The target is a lysozyme inhibitor LprI family protein from Xanthomonadaceae, possibly just one domain of it: MEANNRDAAVLRPDYQACIAASGGVTPVMQDCIEAEAEFQAGRLASVYAKLLALLSAGNRAALESEQSAWMREKDAACAWNADEEGQGQRLEGNECALQMTASRADTLEKRLQSP

The starting antibody Fv is: VH: EVQLQQSGPELVQPGASVKISCKTSGYTFRIFMYHWVKQSHGKSLEWIGGIFLFTGATSYKQSFKDKATLTVDKSSSTAYMELNSLTSEDSAVYYCATISLDYWGQGTLVTVSA VL: DILLTQSPAILSVSPGERVSFSCRASQSIDNYLHWFQQRINGSPRLLIEYASTSASGIPSRFSGSGSGTDFTLTINSVESEDIADYYCQQNQEAPSTFGSGTKLEIK

In silico complex, binder last:
């Protein structure tokens, strides 16, 4: 069981069920990804706020810098170029962003548990 | 340029199973989903199912739920399709493709002989 | 399941001619219609996505049009390398389905 592994993001069972029902239809898979991304973004925002509230001023500034760098990394890694890439690359970019957001939330939750 | 390399042709007896591989190479952007498509001789294309590389999430066409099993190996960027309980109706070329069907493997011929 | 009817089954034209392929859906699929080319012994190749958007690297002689239930793929000046089967595919409603295909022959 690799629950709590840093490299494995755990998404909700609702995501798995949504993908299973998609029948290979891209707009449906986009909706599945969007719904889970909304949940994971909320989760990340919550844990980030909790961690900031617990940290000293210096450690808060370090976390804020870390988060800004992570956001830039996510945007660069998950980028999709409409002029040179097809619509499948858009779906892949959205899944990339979902995975990185969930993984970041996992990482920050672990830090909250081990102050 | 993304390339999908499939395993070679299979000649098998009825009742056997076969496992087809689809390895991604030349990838500059992470491939997150593979589709599998059946093409019987002289017939159109039929979607079998799909699998997400990272999570292993799957979707199957209903008629293939008891025939095909999709798996992935993330470390090698390889997708697999296992076909079980083969009959002559399963003789076909099987393709893997990327999520938008914009990159396709070369196809794997499966022949089920009496 | 959404049925895609392609007509005619075979098109036979001379090099340089304009040719059009028809695909009709059994219900509206808005613009979620894609076109593929398959040469003899080849893999399918995406030509047009979302009814009218050319895929990367597709020659400008290929274009797509239509929405709703009636869709057209057009080659404005056929070349010998265009000998192939052409398929439409809908991606609006599960399961995703393909048309029966149209074979292009060059005289």
């Amino acid at each position: 069981m690799e629950a709590n592994n840093r490299d494995a993001a755990v998404l909700r069972p609702d995501y798995q069920a949504c993908i299973a029902a998609s029948g290979g239809v891209t707009p449906v898979m986009q909706d599945c990804i969007e719904a889970e991304a909304e949940f994971q973004a909320g989760r990340l925002a919550s844990v980030y706020a909790k961690l900031l509230a617990l940290l000293s001023a210096g450690n808060r500034a370090a976390l804020e810098s870390e988060q800004s760098a992570w956001m830039r990394e996510k945007d660069a890694a998950c980028a999709w170029n409409a002029d040179e890439e097809g619509q499948g690359q858009r779906l892949e970019g959205n899944e990339c962003a979902l995975q990185m957001t969930a993984s970041r939330a996992d990482t920050l939750e672990k830090r909250l548990q081990s102050p | 340029e993304v390339q999908l390399q499939q395993s070679g042709p299979e000649l098998v007896q009825p009742g056997a199973s076969v496992k087809i591989s689809c390895k991604t190479s030349g990838y500059t952007f992470r491939i997150f989903m593979y589709h599998w498509v059946k093409q019987s001789h002289g017939k159109s294309l039929e979607w079998i199912g799909g699998i997400f590389l990272f999570t292993g999430a799957t979707s199957y066409k209903q008629s293939f739920k008891d025939k095909a099993t999709l798996t992935v190996d993330k470390s090698s960027s390889t997708a697999y399709m296992e076909l079980n309980s083969l009959t002559s109706e399963d003789s076909a070329v099987y393709y893997c493709a990327t999520i938008s069907l914009d990159y396709w493997g070369q196809g794997t011929l499966v022949t089920v002989s009496a | 399941d959404i049925l895609l009817t392609q007509s005619p089954a075979i098109l036979s034209v001379s090099p340089g001619e304009r040719v059009s392929f028809s695909c009709r859906a059994s219900q509206s699929i808005d613009n979620y219609l894609h076109w593929f080319q398959q040469r003899i012994n080849g893999s399918p190749r995406l030509l047009i996505e979302y009814a009218s958007t050319s895929a990367s690297g597709i020659p400008s002689r290929f274009s797509g049009s239509g929405s709703g239930t009636d869709f057209t793929l057009t080659i404005n000046s056929v070349e010998s390398e265009d000998i192939a089967d052409y398929y439409c595919q809908q991606n609006q409603e599960a399961p995703s389905t393909f048309g029966s295909g149209t074979k292009l022959e060059i005289k």

The site is a loop, target Gly23 to Val25, with helical surface around Ile19, Thr26 to Met29 and Gln87 to Cys96. The heavy chain covers much of the helical surface, and both chains meet the loop. Numbering is sequential along each chain, with no antibody scheme applied. All structures and binding changes here are computed, not measured in the lab.

## Variant 1: CDR-H2

Changing heavy-chain Phe52 to Trp leaves predicted affinity about the same. Both rings rest on target Ile19, Met29 and Glu95. Trp also reaches target Leu91, while heavy-chain Phe29 loses target Cys78. The starting design stays.

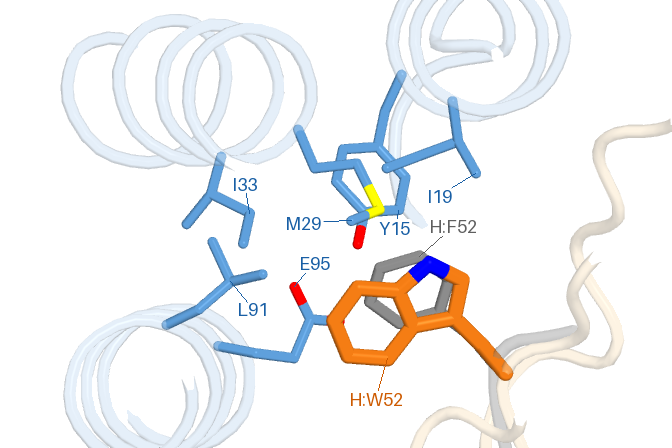
Heavy-chain Phe52 (gray, old) to Trp (orange, new), with target residues including Ile19, Met29 and Leu91 in blue. Dashes in these pictures mark polar contacts in a single prediction; the discussion ignores those that don't recur across predictions.

## Variant 2: CDR-L3

With light-chain Glu93 changed to Gln, predicted binding is essentially unchanged. Either side chain only grazes target Val25, so the charge probably matters little. Light-chain Ala94 slips off target Gly23, and the change is not kept.

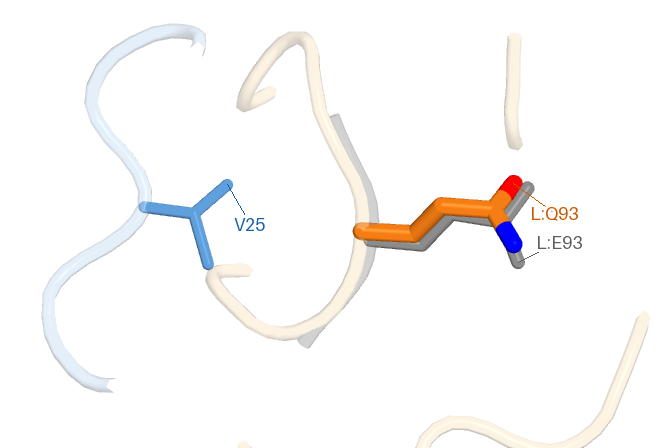
Light-chain Glu93 to Gln beside target Val25.

## Variant 3: CDR-H1

Heavy-chain Phe29 to Trp gives a comparable predicted binder. Phe lies against target Cys78 and Trp against neighboring Ala77, apparently an even trade. Phe stays.

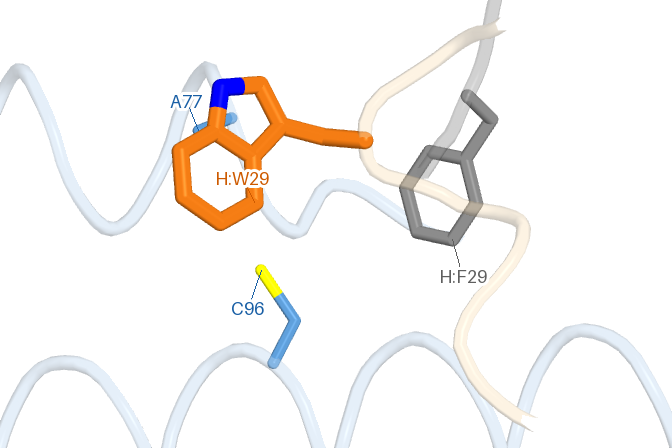
Heavy-chain Phe29 to Trp near target Ala77 and Cys96, with the old binder overlaid on the new pose.

## Variant 4: CDR-H3

Heavy-chain Tyr103 to Pro makes little difference to predicted affinity. Tyr only brushes target Gln89, and Pro has no consistent contact. Heavy-chain Asp102 loses its hydrogen bond to target Gln89 and heavy-chain Phe29 leaves target Cys78, suggesting neither interaction is essential. Tyr stays.

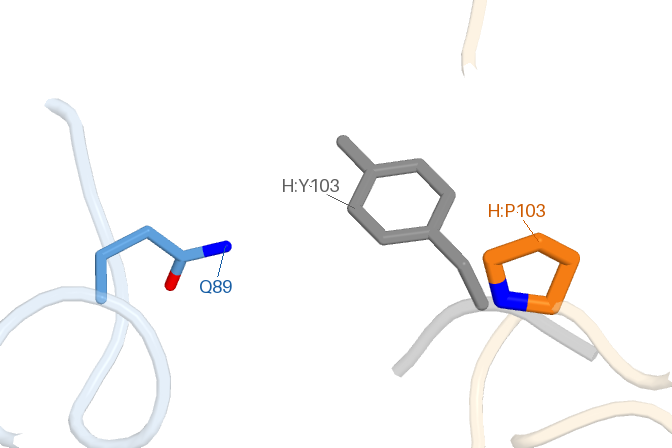
Heavy-chain Tyr103 to Pro near target Gln89.

## Variant 5: CDR-L3

Light-chain Pro95 to Ile is predicted to bind far more weakly. Pro hardly meets target Gly23, yet with Ile the antibody cannot be placed reliably. Direct contact doesn't explain this; proline's constrained backbone may shape CDR-L3 so its neighbors can reach the target. Pro stays.

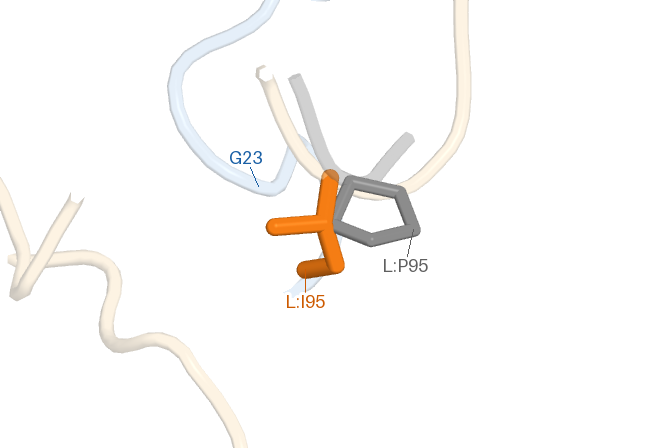
Light-chain Pro95 to Ile near target Gly23.

## Variant 6: CDR-L3

Predicted affinity decreases when light-chain Asn91 becomes Thr. Asn sits against target Val25 and hydrogen-bonds to both the backbone and side chain of target Thr26. Thr only skims target Val25 and Pro27, and heavy-chain Phe29 loses target Cys78. The shorter side chain probably cannot replace the amide's bonds, so Asn stays.

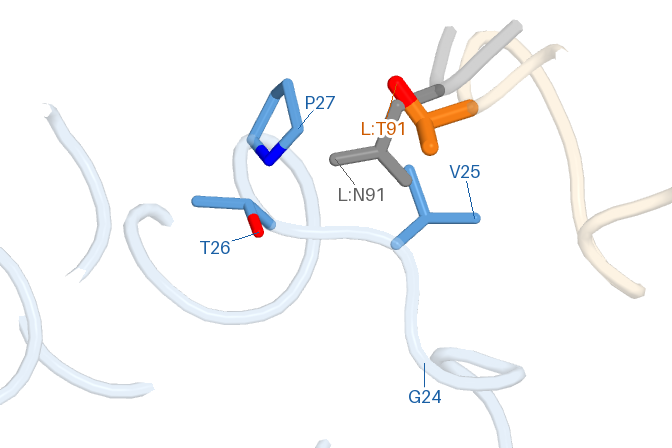
Light-chain Asn91 to Thr beside target Val25, Thr26 and Pro27.

## Variant 7: CDR-H2

Heavy-chain Ala57 to Phe is predicted to bind more tightly. Ala contacts target Ile19, whereas Phe extends to Tyr15 and Gln16, a turn earlier on that helix. The ring likely covers surface that a methyl group cannot reach. This becomes the best design so far.

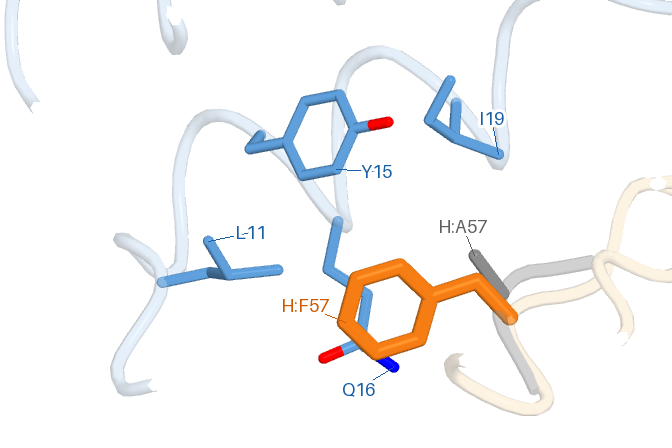
Heavy-chain Ala57 to Phe with target Tyr15, Gln16 and Ile19.

## Variant 8: CDR-H2

Heavy-chain Ser59 to Arg is a much poorer predicted binder. Ser nestles against target Ala20 and hydrogen-bonds to the backbone of target Ala20 and Gly23. With Arg, no dependable pose emerges, plausibly because a long, charged side chain cannot fit so close to the backbone. Ser stays.

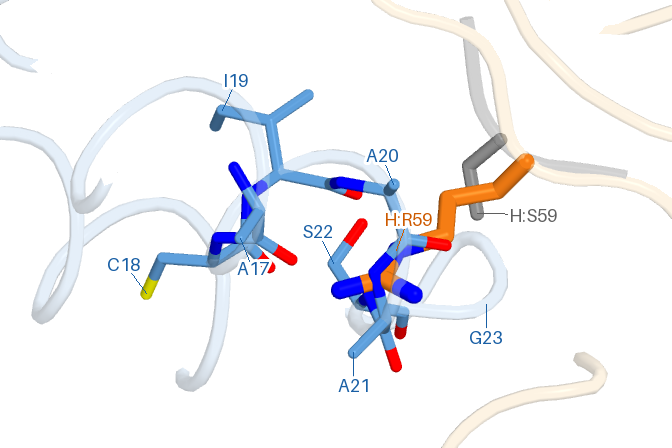
Heavy-chain Ser59 to Arg near target Ala20 and Gly23, with the variant overlaid on the earlier design's pose.

## Variant 9: CDR-L3

For light-chain Ala94 to His, predicted binding is far weaker. His still contacts target Gly23, as Ala does, but heavy-chain His35, Phe52 and Ile99 lose target Gly24, Glu95 and Gly88, respectively. The bulky, polar ring may disturb how the whole Fv sits. The change is dropped.

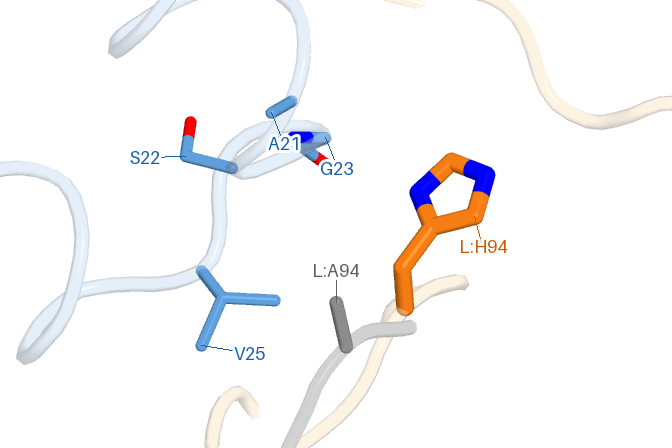
Light-chain Ala94 to His beside target Ser22, Gly23 and Val25.

## Variant 10: CDR-L2

Light-chain Tyr50 to Glu is expected to bind about as well as the best design so far. Tyr leans on target Gln87, while Glu scarcely reaches it, so that packing seems to contribute little. Tyr stays.

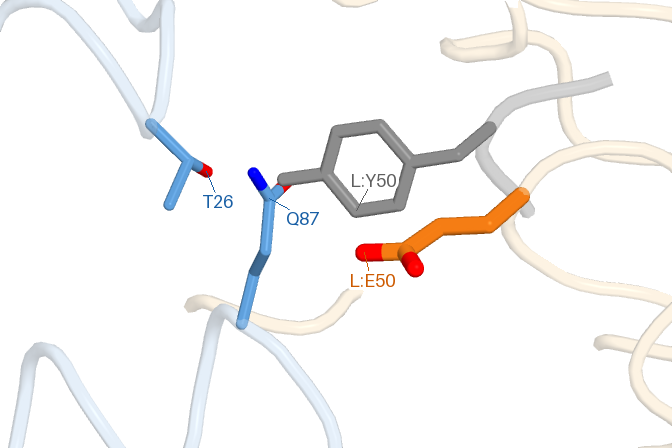
Light-chain Tyr50 to Glu near target Thr26 and Gln87.

## Variant 11: CDR-L3

Predicted affinity increases when light-chain Ala94 becomes Pro. Contact moves from target Gly23 to Ser22, Val25 and Val28. Unlike His, Pro is compact and nonpolar, which should suit those valines, and it may also stiffen CDR-L3. The best design so far now carries heavy-chain Phe57 and light-chain Pro94.

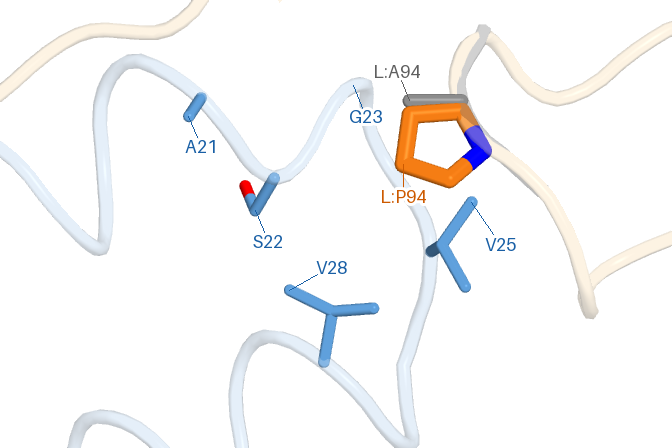
Light-chain Ala94 to Pro with target Ser22, Val25 and Val28.

## Variant 12: CDR-L3

Light-chain Ser96 to Leu is expected to be a much weaker binder. Ser makes a backbone-to-backbone hydrogen bond with target Gly23; Leu loses it and merely brushes target Gly24 and Val25. The pose shifts, with heavy-chain Trp47 leaving both target glycines and heavy-chain Arg30 losing a salt bridge to target Glu85. New packing by heavy-chain Met33, Phe57 and Ser59 evidently doesn't compensate. Leu probably crowds the loop, so even a backbone bond can depend on side-chain size. Ser stays.

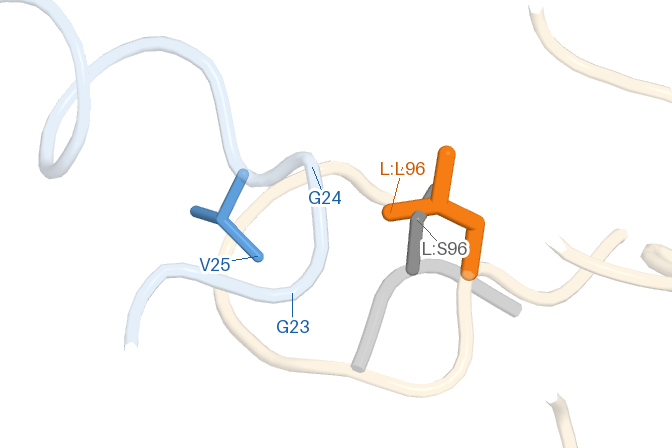
Light-chain Ser96 to Leu beside target Gly23, Gly24 and Val25.

## Variant 13: CDR-H2

Heavy-chain Ser59 to Asn is predicted to bind more weakly. Asn still rests on target Ala20, but trades the bonds to the target's Ala20 and Gly23 backbone for bonds to its Ile19 backbone and Ser22. Together with Arg, this suggests that serine's small size and bonding geometry matter more than polarity alone. Ser stays.

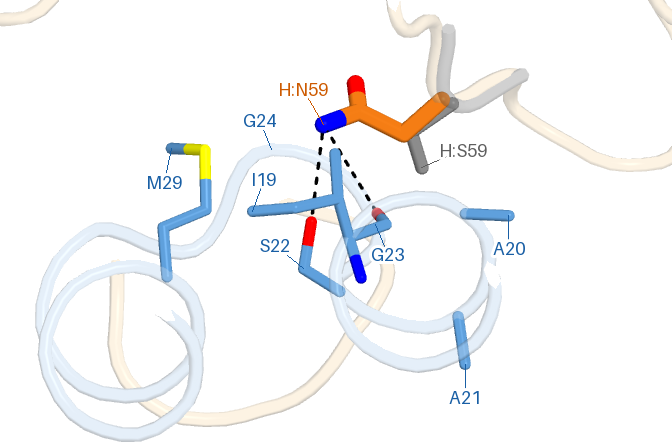
Heavy-chain Ser59 to Asn with target Ile19, Ala20, Ser22 and Gly23.

## Variant 14: CDR-L3

Light-chain Asn91 to Val is a poorer predicted binder. Like Thr, Val only grazes target Val25 and Pro27 and loses the hydrogen bonds to Thr26. Polar or not, a short branched side chain seems unable to replace the amide. Asn stays.

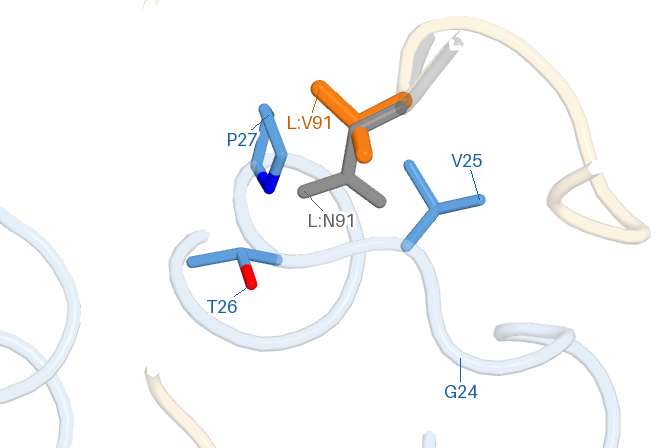
Light-chain Asn91 to Val beside target Val25, Thr26 and Pro27.

## Variant 15: CDR-H3

Predicted affinity holds roughly steady with heavy-chain Asp102 changed to Tyr. A hydrogen bond to target Gln89 gives way to packing on target Gly86 and Gln89. Light-chain Glu49 and heavy-chain Ser59 gain bonds to the backbone of target Gln87 and Ile19, respectively, while heavy-chain Ile99 loses target Gly88. Extra contacts need not mean tighter predicted binding, and Asp stays.

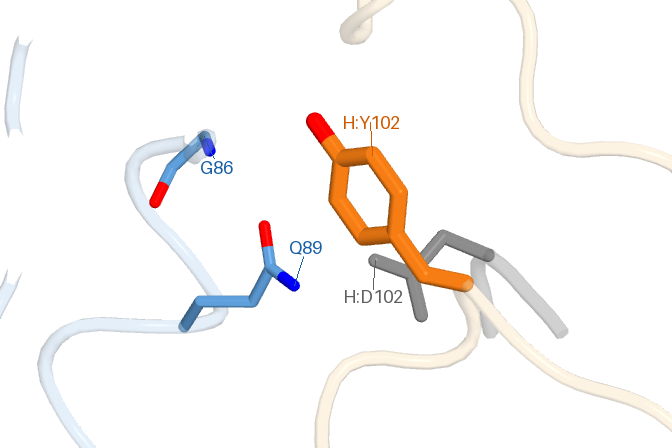
Heavy-chain Asp102 to Tyr with target Gly86 and Gln89.

## Variant 16: CDR-L2

Light-chain Tyr50 to Phe leaves predicted binding much as it was. Both rings lie against target Gln87, so the hydroxyl appears dispensable. The change is not kept.

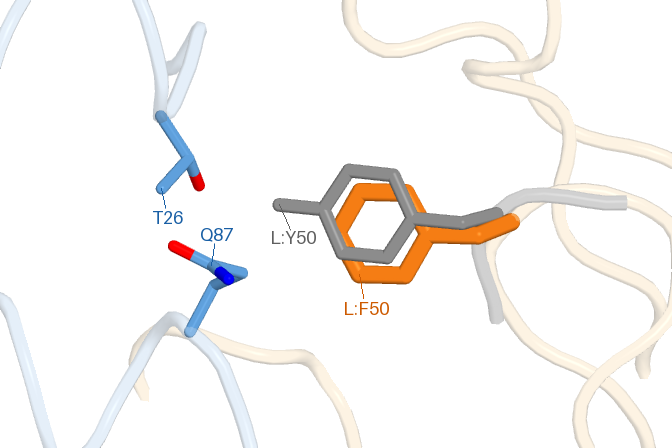
Light-chain Tyr50 to Phe near target Thr26 and Gln87.

## Variant 17: CDR-H2

Heavy-chain Phe52 to Trp, now alongside heavy-chain Phe57 and light-chain Pro94, is expected to be a stronger binder. Trp keeps target Met29 and Glu95, leaves Ile19, and adds Ile33, Leu91 and Glu92. Heavy-chain Ile31 gains target Glu95 and Cys96, although heavy-chain Arg30 loses its salt bridge to target Glu85.

The same change made no clear difference in variant 1. The intervening changes may let the larger ring settle further into this hydrophobic patch, though neither is tested separately with Trp. This becomes the best design so far.

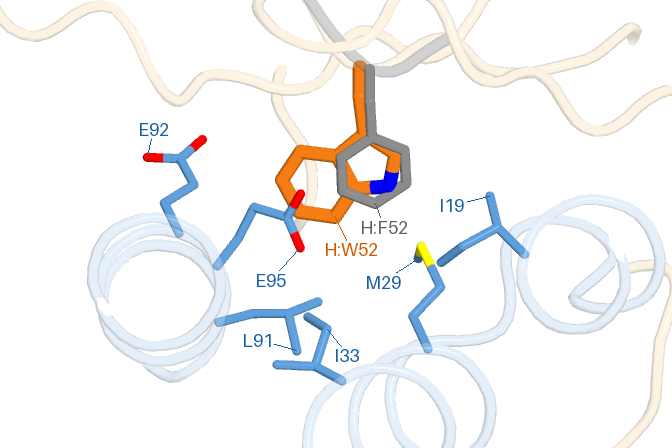
Heavy-chain Phe52 to Trp with target Met29, Ile33, Leu91, Glu92 and Glu95.

## Variant 18: CDR-H3

Heavy-chain Asp102 to Glu yields a similar predicted binder. Asp now hardly reaches target Gln89, whereas the longer Glu hydrogen-bonds to it, and heavy-chain Ser100 bonds to target Thr26. Heavy-chain His35, Trp52 and Ile99 lose target Gly24, Glu92 and Met29, respectively, perhaps offsetting those gains. Asp stays.

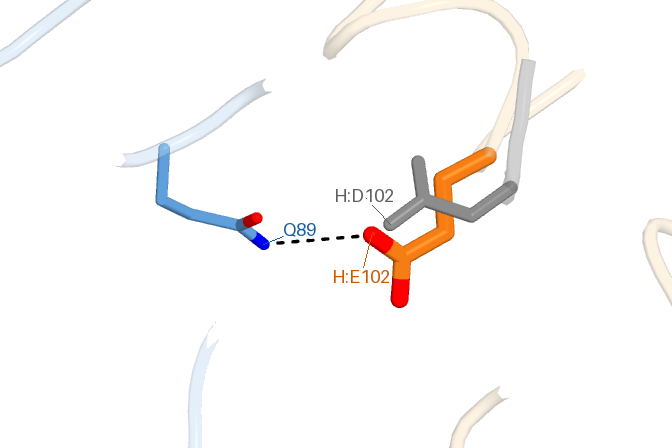
Heavy-chain Asp102 to Glu beside target Gln89.

## The resulting design

The best overall is variant 17, combining heavy-chain Ala57 to Phe, heavy-chain Phe52 to Trp and light-chain Ala94 to Pro. It has a confidently modelled interface and is predicted to bind far more tightly than the start.

Its sequence is: VH: EVQLQQSGPELVQPGASVKISCKTSGYTFRIFMYHWVKQSHGKSLEWIGGIWLFTGFTSYKQSFKDKATLTVDKSSSTAYMELNSLTSEDSAVYYCATISLDYWGQGTLVTVSA VL: DILLTQSPAILSVSPGERVSFSCRASQSIDNYLHWFQQRINGSPRLLIEYASTSASGIPSRFSGSGSGTDFTLTINSVESEDIADYYCQQNQEPPSTFGSGTKLEIK

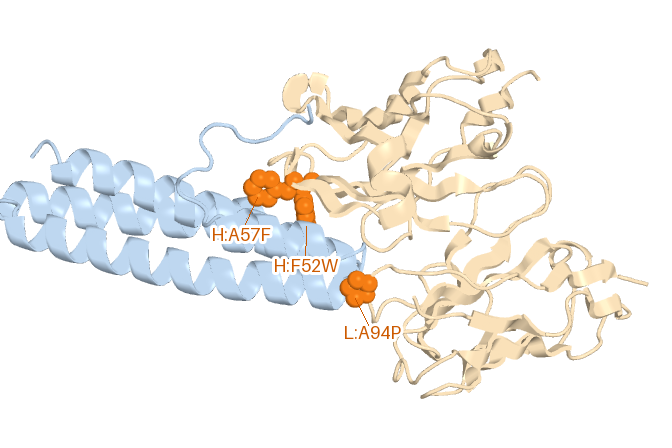
The final complex, with the target pale blue, the binder pale orange and the changed side chains as orange spheres.

## What this target wants

On the helices, the predictions favor large aromatics: heavy-chain Phe57 against target Tyr15 and Gln16 and, in the final background, heavy-chain Trp52 against target Met29, Ile33 and Leu91. Heavy-chain Met33 and Ile99 also cover target Met29, and heavy-chain His35 and Trp47 meet the glycine loop, though none of these is varied.

Around that loop, they favor compact residues and precise hydrogen bonds: Ser at heavy-chain 59 and light-chain 96 for the target backbone, Asn at light-chain 91 for target Thr26, and Pro at light-chain 94 and 95 for packing and probably loop shape. Heavy-chain 29, 102 and 103 and light-chain 50 and 93 tolerate the changes tried, without predicted gain.

The predictions argue against replacing light-chain Pro95, swapping light-chain Asn91 for a short branched residue, or crowding the target's glycine loop with larger side chains at heavy-chain 59 and light-chain 96, or with His at light-chain 94.